# A nanobody against a four helix bundle protein

Target, a four helix bundle protein: MYEEISKLIAFQKAHELVIELYKITAHFPREEIYSLTSQLRRSTASVPSNIVEGRARETNAEYKRFLIIARGSIEETRYHLLLSRDLKYISAEQYQNLENKACEVSKMLNALIKKINS

Starting nanobody, numbered sequentially along the chain: EVQLVESGGGVVQPGGSLRLSCAASGSSGRILIMAWYRQAPGKQRELVALIDSTIGTISADSVKGRFTISRVNAKDTVYLQMNSLRPEDTALYYCYMLQLIGDTGDDYWGQGTLVTVSS

Here is the predicted structure of the unmutated complex.
């Protein structure tokens, strides 16, 4: 019950974050196309991708492994968001909004990982 | 301590309507979702509808267009408006809440409210 609904919501929140970041990074300087823009889009898209991949696995150990990868990817995204603010590519208000969303996804993934261990 | 109190269940004829309510009290963390589940005799408990402050609502395919989940005034109270009820909707309906306190997720269940659809 908890795992089923938590997976669904974590995936949807992560997916919406991906869409939002694609829109925001479309306005980043052209010199970032193969650098920060690419890295931010990749790390963020990896989150819902790994949630879906883990859902398809047959064992809890494999499922947990993909959730841990997703958690790593959301933390990488959080760093790139901080960097984007400090480089002035996004405003402090945009950063705080995106950071809050990423933090919530991170906490949900942590909670899921804990539940699988029990 | 979190408590979920359901009300609104009862006996109704096919095609009728009911409105379930669930009041949450004692929550101390961030409420991620509130939801309604149901369990018919001999069946597994299944999600009926959920509501999340950022994503909105999600409903099971079997109830889309007939059931609506809602929250009133951003309170810890959720409703399930059930229209066009069918005999297969007969079940014990449970309120569910998921909250995060830090990195710890906890879920809570109400005791359930019985909905019986029969002629």

All structures and binding changes described here are computational predictions rather than experimental observations.

## CDR1 and CDR3 against the target helices

The first variant combines the nanobody substitutions L32I in CDR1 and L100S in CDR3, and is predicted to impair binding severely. Originally, L32 lies against target E104 and M108, and L100 against target K107. The variant cannot be placed with confidence, so neither substitution can be singled out, although serine offers much less nonpolar surface than leucine. The starting design remains the current lead.

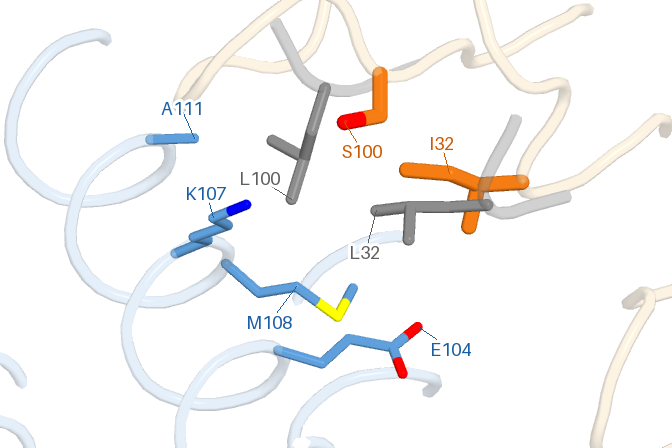
L32I and L100S near target E104, K107, M108 and A111, with old side chains in gray, new ones in orange and target residues in blue. Dashes in these pictures mark polar contacts in a single prediction; some don't hold up in repeat predictions, and the text doesn't count them.

Together, L98I and T104D in CDR3 are predicted to improve binding. L98 touches target Y2, whereas isoleucine, which branches closer to the backbone, also reaches target I5. T104 only grazes target A111 and K114, but aspartate forms a salt bridge with that lysine. Nearby, binder G105 gains a backbone hydrogen bond to target K115, and binder D106 a salt bridge to it. This variant becomes the current lead.

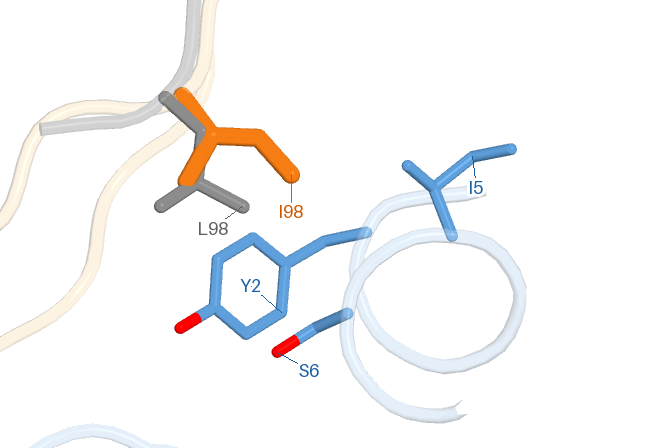
L98I beside target Y2, I5 and S6.

Reversing one of those substitutions, I98L, reduces predicted binding. Leucine keeps the contact with target Y2 but loses target I5, and renewed packing by binder R45 and Y96 does not compensate. Because nothing else is substituted, this shows that isoleucine contributes in its own right, probably through its shape. I98 is retained.

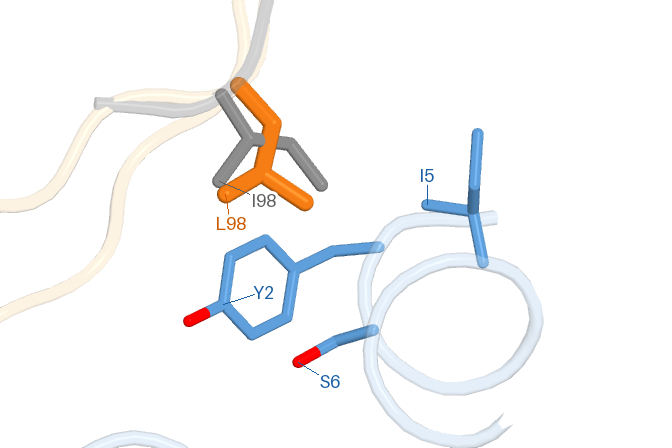
I98L beside target Y2, I5 and S6.

The CDR3 pair L100T and D106N is predicted to destabilize the complex greatly. In the current lead, L100 rests on target K107 and M108, while the smaller, more polar threonine makes no lasting contact. Neutral asparagine gives up the salt bridge from D106 to target K115, and binder D103 loses its own to target K114. Lost packing and lost charge pairing may both contribute, and the pair is discarded.

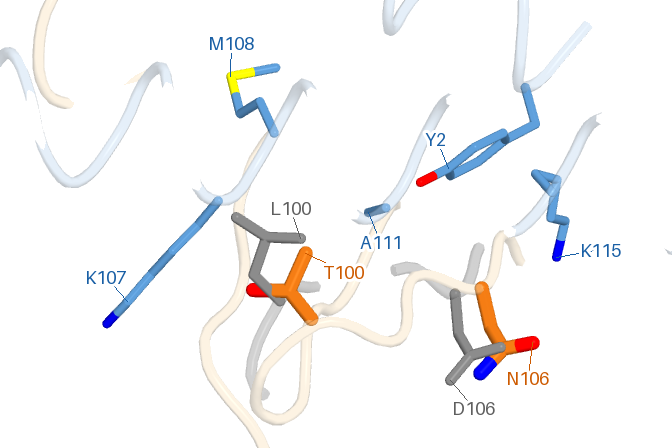
D106N and L100T with target Y2, K107, M108, A111 and K115.

Predicted binding falls sharply when Y96R accompanies I98L in CDR3. Y96 normally packs against target M1 and hydrogen bonds to the backbone of target Y2, next to the contacts of binder I98. No reliable pose emerges for the variant. Replacing an aromatic ring with a flexible, charged chain plausibly adds to the cost already seen for I98L, and the current lead stands.

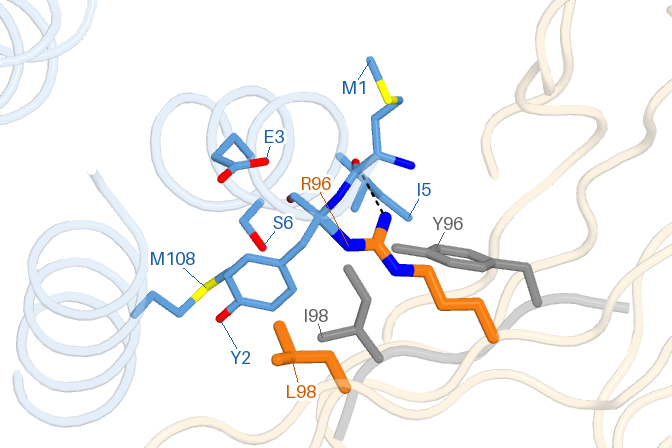
Y96R and I98L with target M1, Y2, E3, I5, S6 and M108.

With I98F and D106G, predicted binding is again greatly reduced, and the variant is dropped. Its position on the target is uncertain, so any explanation is tentative. Phenylalanine may be too bulky for the place I98 occupies against target Y2 and I5, while glycine removes the carboxylate that pairs with target K115.

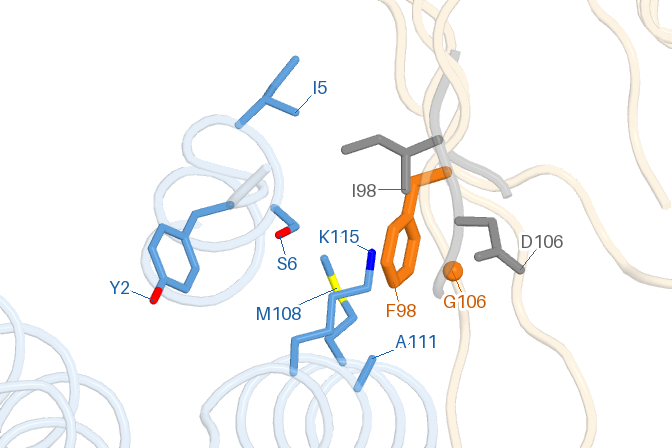
I98F and D106G with target Y2, I5, S6, M108, A111 and K115.

## CDR3 and the target lysines

D103L with D106Q is predicted to impair binding strongly. In the current lead, D103 lies against target K107 and N110 and pairs with target K114, while D106 pairs with target K115. The variant has no dependable pose. Both substitutions remove negative charge facing a lysine-rich helix, a likely reason for the loss, and both aspartates stay.

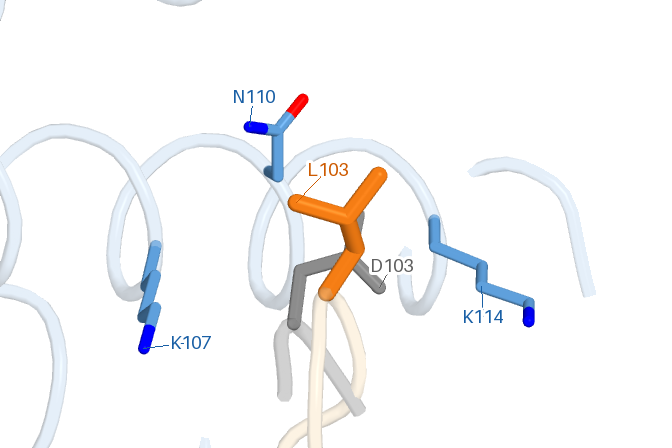
D103L near target K107, N110 and K114.

Combining I98L with G105D is predicted to destabilize the complex markedly, and neither is kept. G105 contacts target K115 through its backbone, and the variant gives no trustworthy structure to show what aspartate does instead. Added negative charge is evidently not sufficient here. The loop may need glycine's flexibility, although the unfavorable I98L clouds the comparison.

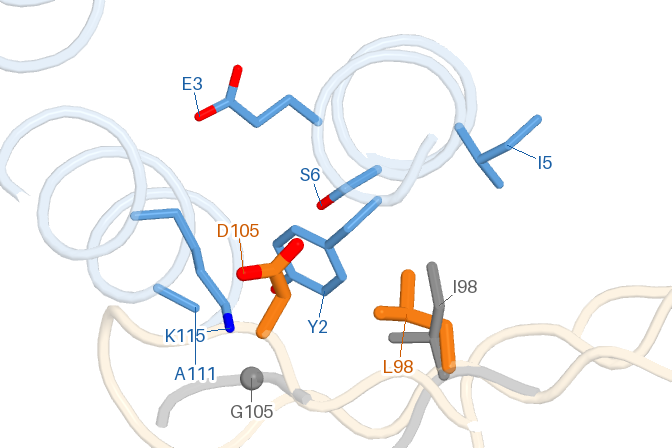
G105D and I98L, laid onto the earlier design's pose, with target Y2, E3, I5, S6, A111 and K115.

## Contacts around the target's N-terminal helix

A variant carrying I33L in CDR1 and D52A in CDR2 shows greatly reduced predicted binding. Leucine preserves the packing of I33 on target I5 and I9. Alanine, however, merely brushes target I9 and cannot replace the salt bridge from D52 to target K13. The hydrogen bond from binder T54 to that lysine also disappears. The contacts point toward D52A, without isolating it, and the current lead is unchanged.

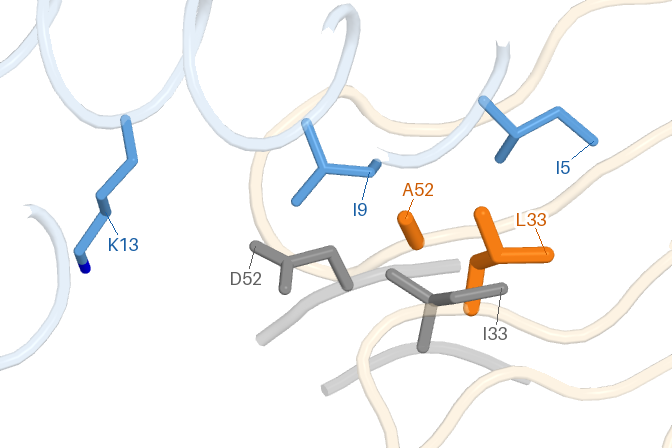
I33L and D52A with target I5, I9 and K13.

Y96F and G102K, both in CDR3, are predicted to impair binding substantially and are set aside. With no credible pose, two explanations remain open. Phenylalanine lacks the hydroxyl that presumably links Y96 to the backbone of target Y2. Lysine puts a positive charge where G102 just touches target K107, inviting repulsion.

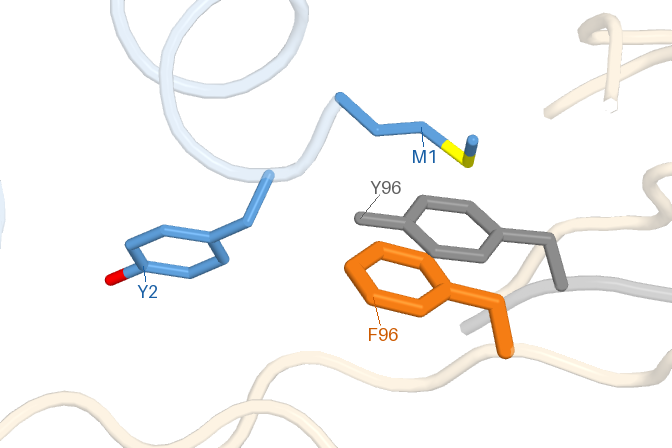
Y96F beside target M1 and Y2.

D103T paired with D107W in CDR3 is predicted to destabilize the complex severely. Threonine cannot reproduce the salt bridge from D103 to target K114, and tryptophan adds considerable bulk where binder D107 meets target Y2. Either could matter, since the bound arrangement is left unresolved. The current lead keeps both aspartates.

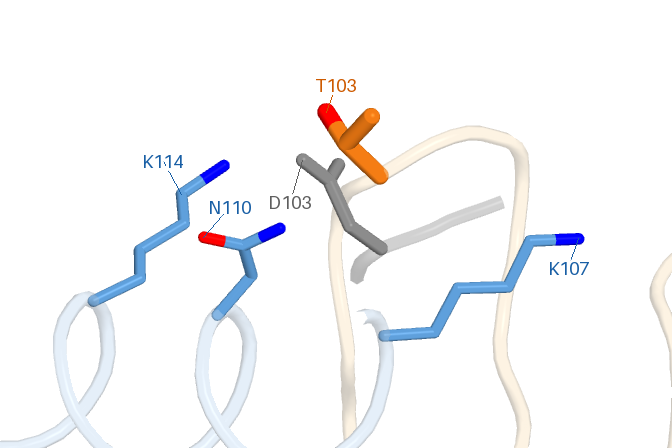
D103T near target K107, N110 and K114.

Predicted binding is reduced by I33M together with I98V. Methionine still covers target I5 and I9, as I33 does. Valine, one carbon shorter than I98, holds target Y2 but no longer reaches target I5. This echoes I98L and suggests that the position needs both isoleucine's branching and its length, though I33M may share the cost. Neither is adopted.

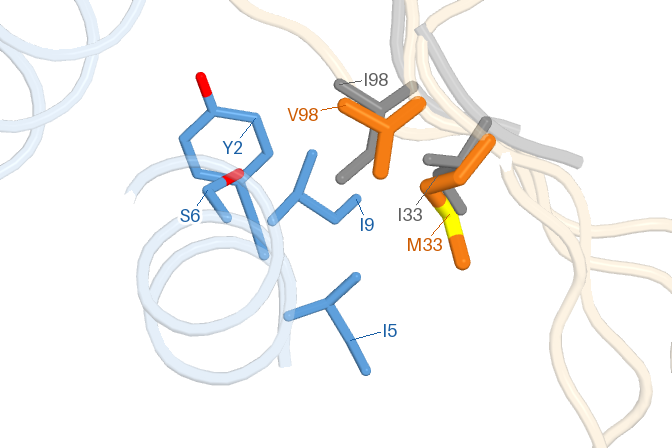
I98V and I33M with target Y2, I5, S6 and I9.

## Side-chain shape across the binding loops

L100I alone is predicted to improve binding. Leucine contacts target K107 and M108, whereas isoleucine sits on target M108 and A111, a more uniformly nonpolar surface. Framework residue L47 of the binder also gains contact with target I5. Threonine is branched similarly but made no stable contact in its variant, so hydrophobic bulk probably matters along with shape. The current lead now includes I100.

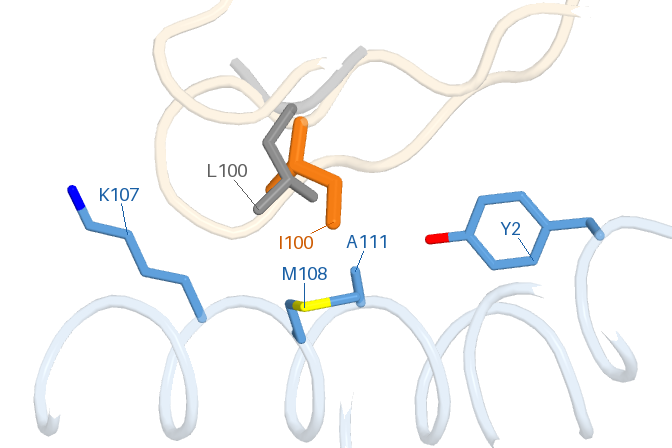
L100I with target Y2, K107, M108 and A111.

I31L in CDR1 and L50V in CDR2 are jointly predicted to stabilize the complex. Position 31 lies against target E104 before and after. Valine keeps the contact of L50 with target I9 but gives up target I5. Elsewhere, binder I33 reaches target M108, binder Y37 hydrogen bonds to target E4, and binder Y96 packs on target I5. The smaller side chain may let the surfaces settle together, but the substitutions are not tested separately. Both enter the current lead.

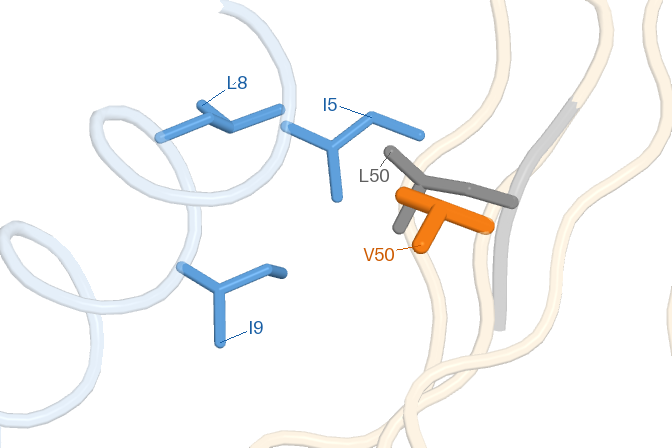
L50V beside target I5, L8 and I9.

G105A in CDR3 is predicted to impair binding. Alanine gains contact with target Y2, but the backbone hydrogen bond to target K115 is lost, as is the packing of binder D107 on target Y2. Even a methyl group appears to disturb this loop, consistent with the G105D variant. Glycine is retained.

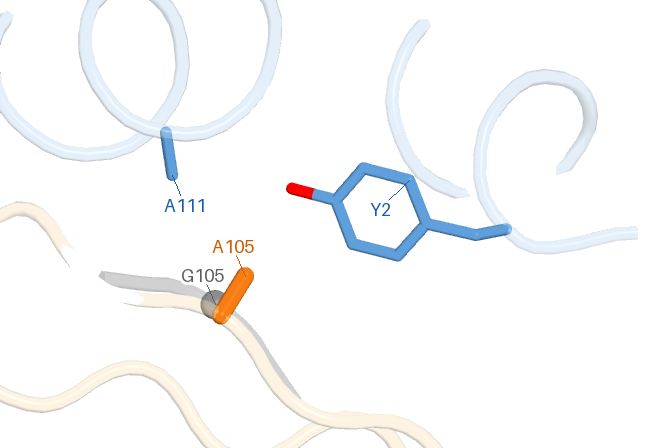
G105A near target Y2 and A111.

Introducing L31F in CDR1 and I55F in CDR2 greatly reduces predicted binding. L31 rests on target E104, and I55 spans target I9, Q12, K13 and E16, yet neither phenylalanine maintains a contact. Hydrogen bonds from binder Y37 to target E4 and from binder T54 to target E104 vanish too. One or both rings may be too large for the original fit, and the current lead is kept.

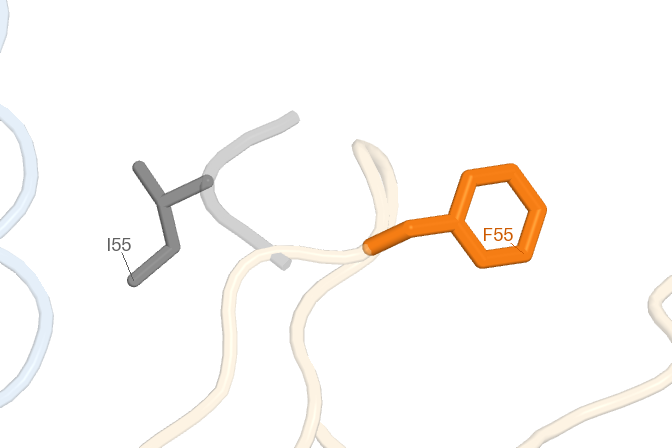
I55F, with the old binder laid onto the new pose and no target residue close enough to be drawn.

## What the target asks of a binder

The best design carries I31L, L50V, L98I, L100I and T104D. Its predicted binding is greatly improved over the start, and its interface is modelled with moderate confidence.

Best design: EVQLVESGGGVVQPGGSLRLSCAASGSSGRLLIMAWYRQAPGKQRELVAVIDSTIGTISADSVKGRFTISRVNAKDTVYLQMNSLRPEDTALYYCYMIQIIGDDGDDYWGQGTLVTVSS

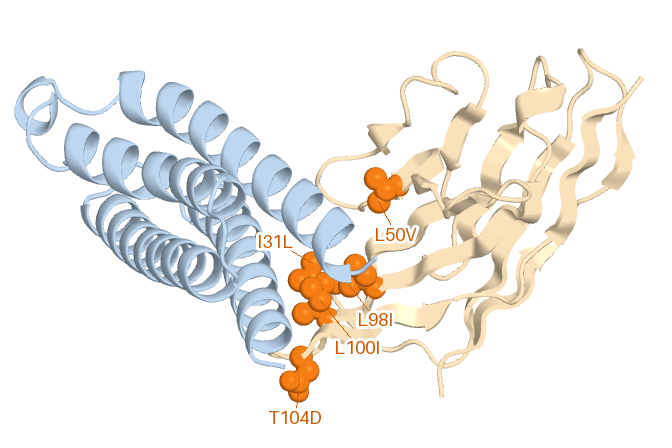
The whole complex, with the target in pale blue, the binder in pale orange and side chains that differ from the start as orange spheres.

The predictions favor closely fitted aliphatic side chains on the target's nonpolar patches. The clearest cases are isoleucine at binder position 98, against target Y2 and I5, and at position 100, against target M108 and A111. Binder I33, V50 and I55 cover target I9, while binder L31 meets target E104 and binder Y96 holds the target's N-terminus.

Around this core, they favor acidic residues facing lysines: binder D52, supported by T54, at target K13, and binder D103 and D104 near target K114. Glycine at binder position 105 preserves a backbone hydrogen bond to target K115. Binder D106 also appears worth keeping, although its salt bridge is not evident in the best design.

The predictions argue against a side chain at binder position 105 and against leucine at 98. More tentatively, because the evidence comes from paired substitutions, they disfavor removing the aspartates, replacing Y96, placing small polar residues at 100, or adding aromatic bulk at 31, 55, 98 or 107.